The target is the MPN domain-containing protein from Ereboglobus luteus.

Target sequence: MRPFCAGAEVEKFWVLCLNRKNRLLKLVELSSGTATQALAGTREIFREALREGAVGIICAHNHPSGDPMPSAQDIQTTRRIREGAKVVGIDLIDHVIVGEAANDPAGAGWYSFKMAGLL

Starting binder sequence: SDDDMTEEELEDLLEQLEELAKKLRRKGKGKGRKGREYAILIYVIPVIRARIPARRKRRERERRRRQ

Predicted structure:
């Protein structure tokens, strides 16, 4: 069985739901059928976060290519998540794209929107 | 997002993620949802760690090395 993060057939999206004390309430994998458009599933992200009582979230997803650099779609999706988070009173702590070090031009194998200054 | 986590909060979160990853490794590594949860945590942990500045006090002393 292939590693689900790297080399996966499709993108998968996860939400780490955190409480007021920054403790992990739940790691939620968003439902199936996801392509790049499923990364824009902002409704599902907040439905799950609110169901768990989260006040902060970390979003994570993989690129099947292994290259963690964000696409234009990833950037737009992150903006939508940030705006939604403001409305519902949830802190978007970070959005992380996971890949493989071998396929990352920067060599790290991951990308953080927060560290890149886009949050 | 005007509420950045402090260094202490990031360290506490990192500890929690590491403990959860350890538990998942023991319980069901490599299978189903728990295997996927373990794998994503292993990738997220380095990112959270990278957001924590190096030992601030030691870094400040090193910055004054031009003494």
């Amino acid at each position: 069985m292939r590693p689900f993060c790297a080399g996966a057939e499709v993108e998968k999206f996860w939400v780490l739901c955190l409480n007021r004390k920054n403790r992990l309430l739940k790691l939620v994998e968003l439902s199936s059928g996801t392509a790049t458009q499923a990364l824009a599933g902002t409704r599902e992200i907040f439905r799950e976060a609110l169901r768990e009582g989260a006040v902060g979230i970390i979003c994570a997803h993989n690129h099947p290519s292994g290259d963690p650099m964000p696409s234009a779609q990833d950037i737009q999706t992150t903006r939508r998540i940030r705006e939604g988070a403001k409305v519902v009173g949830i802190d978007l702590i970070d959005h992380v794209i996971v890949g493989e070090a071998a396929n990352d031009p920067a060599g790290a194998g991951w990308y953080s929107f927060k560290m890149a200054g886009l949050l | 997002s005007d509420d950045d986590m402090t260094e202490e909060e990031l360290e506490d979160l990192l500890e929690q993620l590491e403990e959860l990853a350890k538990k998942l490794r023991r319980k069901g590594k490599g299978k189903g949802r728990k295997g996927r949860e373990y794998a994503i945590l292993i990738y997220v942990i380095p990112v959270i760690r990278a957001r924590i500045p190096a030992r601030r006090k030691r870094r400040e002393r090193e910055r004054r090395r031009r003494q």

All structures and binding effects described here are computed predictions and, however plausible, have not been measured.

What does I40->Y do to the starting binder? The predicted effect is negative. I40, in the binder's second helix, rests against the target's F4, W14, L27, A60 and V98, a largely hydrophobic patch. With tyrosine there, the binder has no reliable placement on the target. The large ring and its hydroxyl probably do not fit, and the starting design remains the running best.

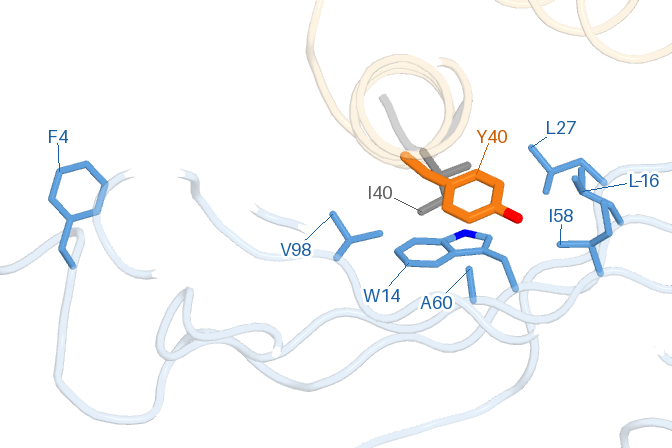
I40->Y near target F4, W14, L27, A60 and V98, with the old side chain in gray, the new one in orange and target residues in blue. Dashes in these pictures mark polar contacts in a single prediction; the text follows the consensus of the predictions, so the two can differ.

How does V47->K fare, further along the same helix? Its predicted effect is negative too. The valine touches the target's V96 and W110, while the lysine variant yields no dependable complex. A long, charged side chain is likely a poor match for these nonpolar neighbors.

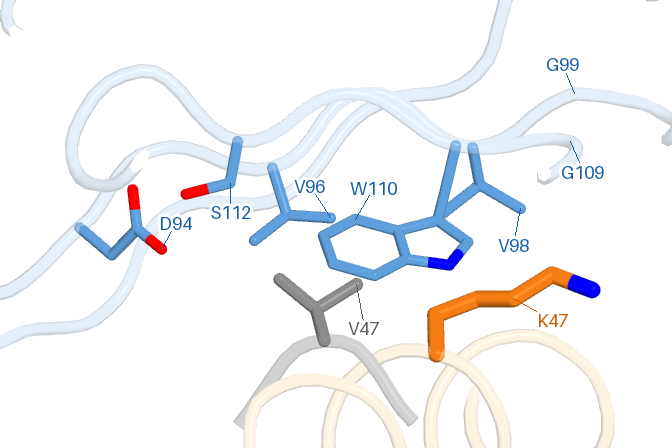
V47->K near target D94, V96 and W110.

What follows from R51->M? The predicted effect is positive, and this variant becomes the running best. In the second helix, R51 forms a salt bridge with target D94, hydrogen-bonds to the backbone of I93 and touches K114 and M115. Methionine keeps only a contact with D94. Elsewhere, binder R36 moves against target K12, binder Q16 loses a hydrogen bond to the target's N22 backbone, and binder I40 leaves target L27. Since arginine places its positive charge close to that of K114, relief of this repulsion may outweigh the lost bonds.

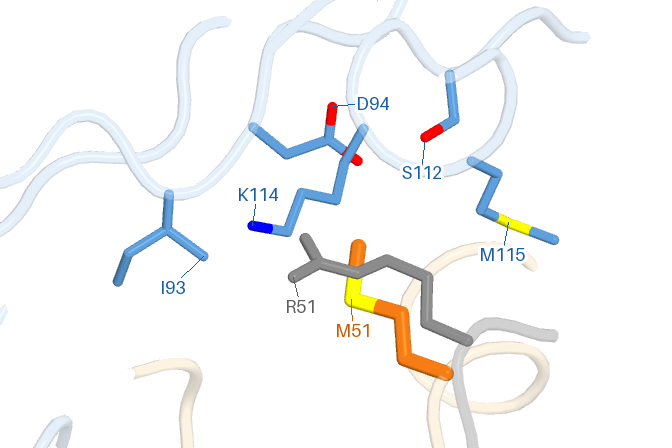
R51->M beside target I93, D94, K114 and M115.

What happens with Q16->M, in the first helix? The predicted effect is strongly negative. Q16 lies against the target's R23 and L24 and hydrogen-bonds to the L24 backbone. Methionine has a similar reach but no amide, and the variant finds no settled position, suggesting that the hydrogen bond helps locate this helix.

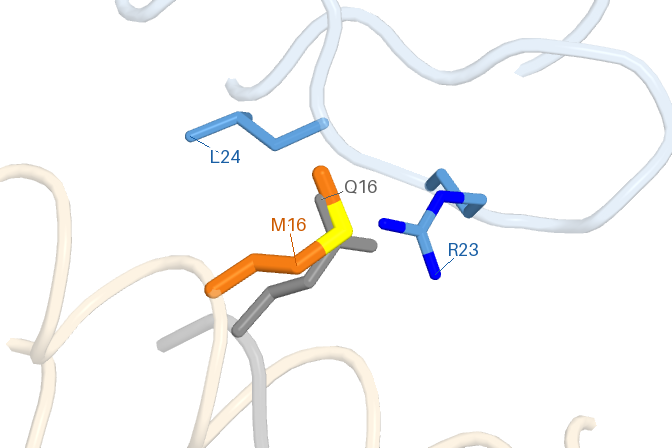
Q16->M beside target R23 and L24.

And the combination Q16->F/R36->K/V47->Y? Here the predicted effect is strongly negative, with no trustworthy binding arrangement. The variant removes the Q16 amide and puts a large ring where valine meets target V96 and W110. It also replaces R36, which reaches from the second helix to touch target K12 and W14 and form a salt bridge with E29. Lysine keeps the charge but lacks arginine's broad, flat tip. Any of the three could contribute.

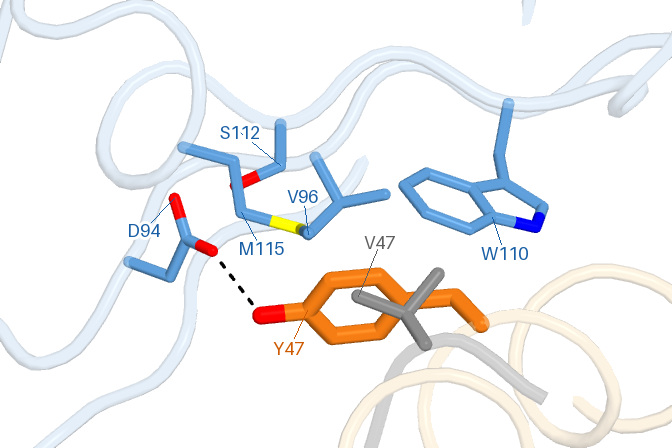
V47->Y near target V96, W110 and M115.

How does Q16->V compare with the running best? It has a strongly negative predicted effect, and no clear pose emerges. Valine is short, branched and unable to hydrogen-bond through its side chain. Three differently shaped nonpolar residues have now appeared here in unfavorable variants, which points to a need for glutamine's polar link to the target's L24 backbone.

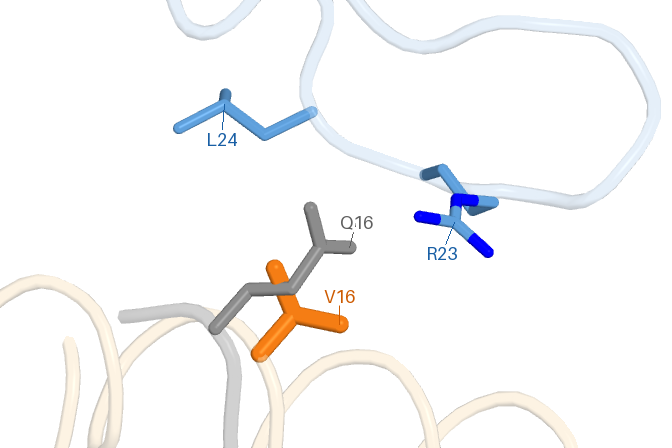
Q16->V beside target R23 and L24.

What comes of E9->Q/I40->A/V47->I? The predicted effect is strongly negative, and the binder's placement becomes uncertain. Binder E9, in the first helix, touches and hydrogen-bonds to target N22, and glutamine removes its charge. Alanine strips away most of the side chain facing target W14, A60 and V98, while isoleucine adds bulk against V96 and W110. This variant cannot separate their effects.

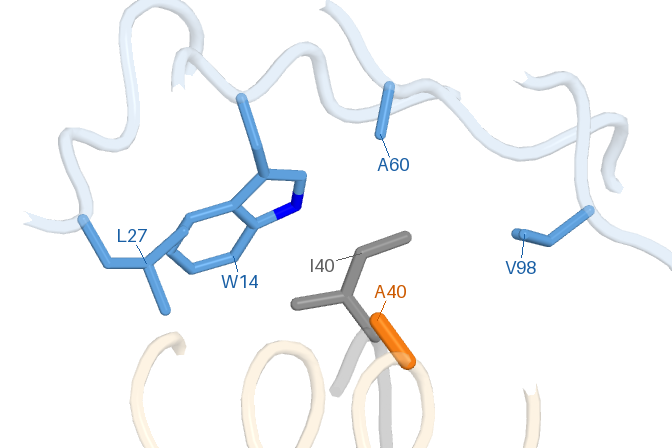
I40->A near target W14, L27, A60 and V98, with the variant laid onto the earlier design's pose.

What does V47->I do alone? The predicted effect is negative, though milder than that of the triple mutation. Isoleucine meets the same target residues as valine, V96 and W110, but binder R36 loses contact with target K12 and binder E37 with target W14. One extra methylene may be enough to nudge the second helix out of its preferred seat.

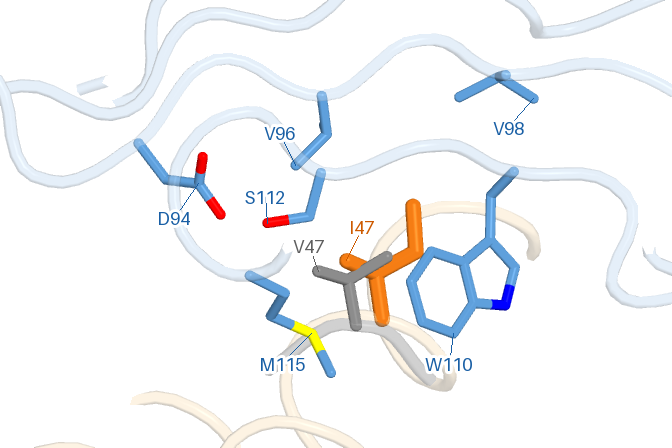
V47->I against target V96 and W110.

What about M5->P, in the loop before the first helix? A positive predicted effect makes this the running best, carried forward together with M51. Proline touches target N22 and I93 just as methionine does, so the contacts do not explain the gain. Its ring restricts the backbone and may help hold the loop in a suitable shape.

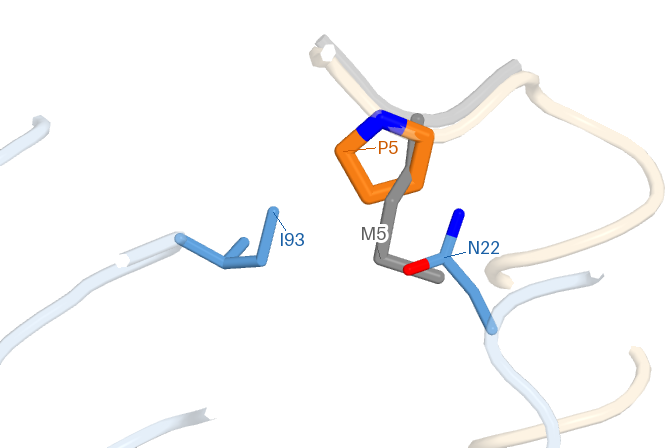
M5->P beside target N22 and I93.

How does the binder respond to E9->D? The predicted effect is strongly negative. Aspartate keeps the charge, and both the contact and the hydrogen bond with target N22, but no longer reaches K21. Binder Q16 stops packing against target L24, while binder L17, A39 and I40 pick up target L24, F4 and L27, respectively. The shorter side chain may pull the binder into a less favorable position, although these modest shifts hardly account for so large a drop.

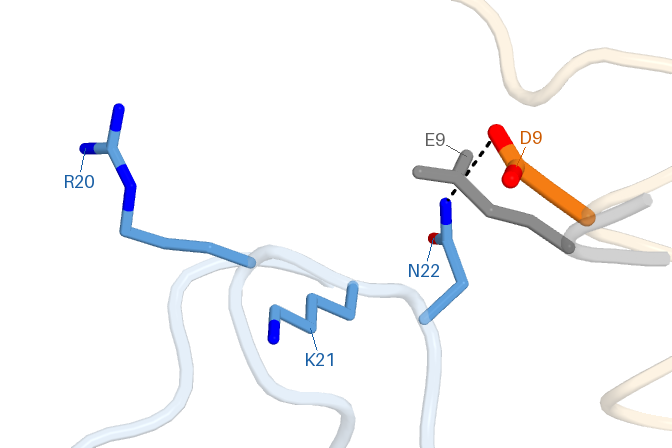
E9->D near target R20, K21 and N22.

Where does E9->W/R36->V/V47->Y lead? To a strongly negative predicted effect and no convincing complex. Tryptophan replaces the binder's acidic contact with target K21 and N22, valine cannot form the salt bridge to target E29, and tyrosine may crowd target V96 and W110. Lost polar pairing and excess bulk are both plausible causes.

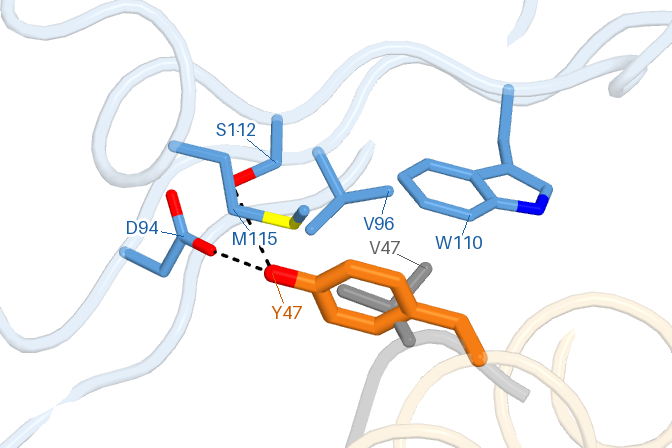
V47->Y near target V96, W110 and S112.

What is the result of E37->R/Y43->L/V47->L, all in the second helix? The predicted effect is strongly negative, with no well-defined pose. The variant reverses the charge of a residue touching target W14 and L27, removes the aromatic ring lying on target V98, and lengthens the side chain facing V96 and W110. The last change fits the earlier signs of crowding at position 47, but is not isolated here.

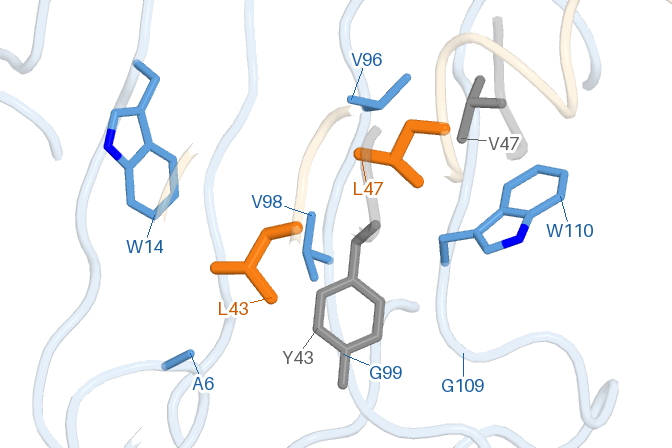
V47->L and Y43->L near target V96, V98, G109 and W110.

How does E9->L/I40->V/A50->I turn out? Strongly negative is the predicted effect. L9 still touches target N22 but loses the hydrogen bond and the K21 contact. V40 keeps target W14 while leaving A60 and V98. I50, in the second helix, meets target W110 and M115 as alanine does. Binder Q16 gains a hydrogen bond to the target's N22 backbone and R36 gains packing with target E29, yet P5 parts from target N22 and I93, and L13 from target L24. The binder's N-terminal region seems to lose part of its hold.

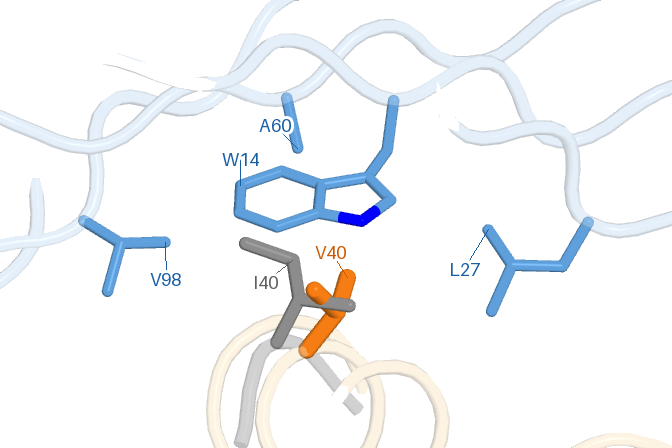
I40->V near target W14, L27, A60 and V98.

What does the charge reversal D12->K bring? The predicted effect is neutral, and the running best stays as it is. D12, in the first helix, only grazes target R23, and lysine makes no lasting contact. Binder R36 also slips away from target K12. Position 12 appears too peripheral for its charge to matter much.

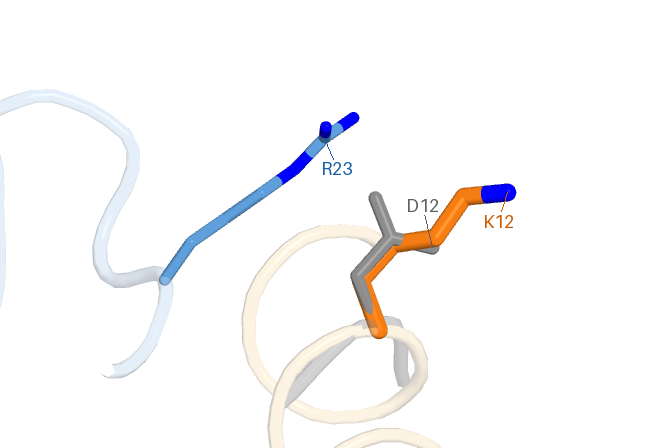
D12->K near target R23.

And D4->Q/L13->S/L20->M? Together they have a strongly negative predicted effect and leave the pose unresolved. D4, in the opening loop, gives up the charge behind its salt bridge with target K114. In the first helix, small, polar serine replaces a leucine nestled against target L18 and L24, and flexible methionine replaces one touching L27. Losing the salt bridge or the leucine packing could each be costly.

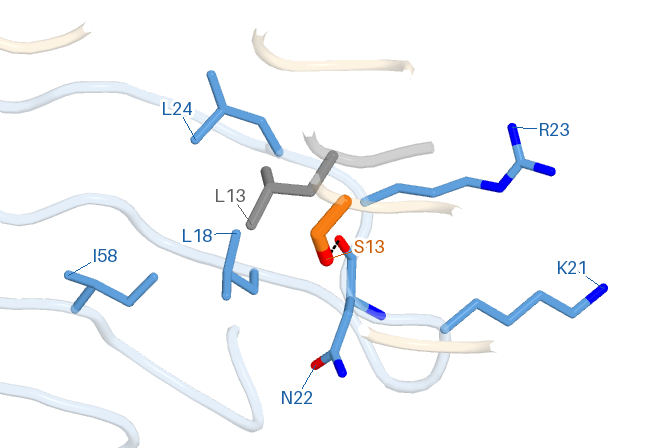
L13->S near target L18, N22 and L24.

What does I40->V do by itself? Its predicted effect is positive, and it joins P5 and M51 in the running best. Valine retains target W14 but gives up A60 and V98, and binder E9 packs less against target N22. Fewer contacts do not explain an improvement, though a slightly smaller branched residue may let the helix sit more comfortably, in keeping with the result for tyrosine. This also suggests that E9->L, A50->I or both drive the decline in the earlier variant containing V40.

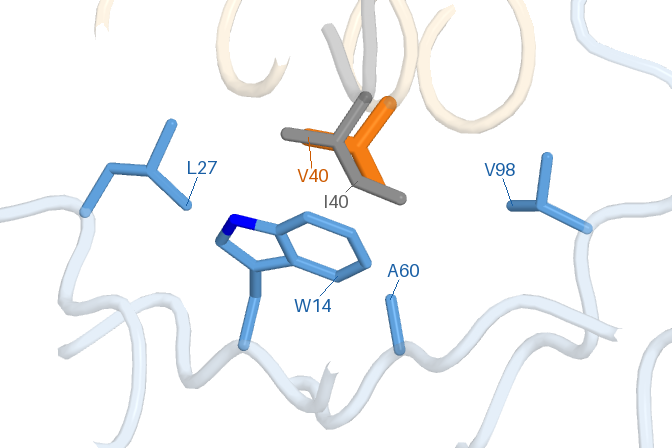
I40->V beside target W14, with L27, A60 and V98 nearby.

What happens with A39->K/V47->A/P53->V, all in the second helix? The predicted effect is positive, and all three are kept. A39 has no steady partner, whereas K39 forms salt bridges with the target's E9 and E100. A47 still touches target V96 and W110. Binder V44 now reaches V96 too, and binder M51 and A54 reach target M115, as if the smaller residue lets the helix settle closer. Position 53 has no stable target contact before or after, though removing proline may make the helix more regular. No single mutation can be credited.

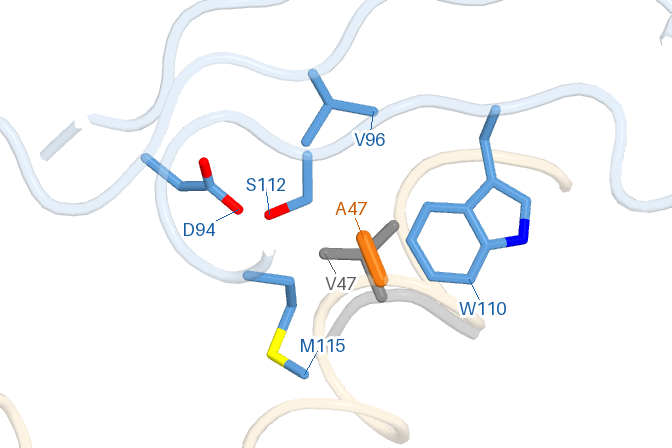
V47->A against target V96 and W110, with M115 nearby.

The best design overall carries M5->P/A39->K/I40->V/V47->A/R51->M/P53->V. Its predicted binding is much better than that of the starting design, and its interface is modelled with confidence.

Final binder sequence: SDDDPTEEELEDLLEQLEELAKKLRRKGKGKGRKGREYKVLIYVIPAIRAMIVARRKRRERERRRRQ

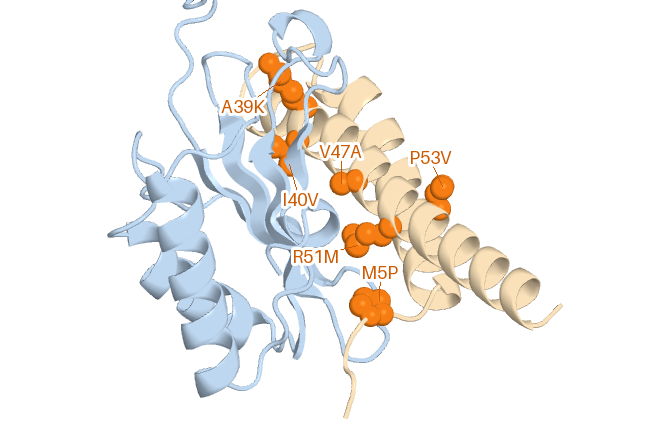
The final complex, with the target in pale blue, the binder in pale orange and side chains that differ from the start as orange spheres.

What, then, does this target want from a binder? The predictions favor a second helix that presents compact, nonpolar side chains to the target's W14, V96, W110 and M115: valine at 40, alanine or valine at 47, and alanine at 50. Uncharged methionine is preferred to arginine at 51, beside target K114. The best design also lays Y43 over target V98 and W110, with a hydrogen bond to the A101 backbone, and pairs R36 with target E29 and K39 with target E9 and E100, although none of these is tested alone.

At the binder's N-terminal end, the predictions favor proline at 5, full-length glutamate at 9 beside target K21 and N22, and glutamine at 16 for its hydrogen bond to the target's L24 backbone. D4 against target K114 and L13 against target L18 and L24 look worth keeping, on weaker evidence, while position 12 tolerates either charge. The changes to avoid are a bulky ring at 40, anything larger than valine at 47, a shortened acid at 9 and a nonpolar residue at 16.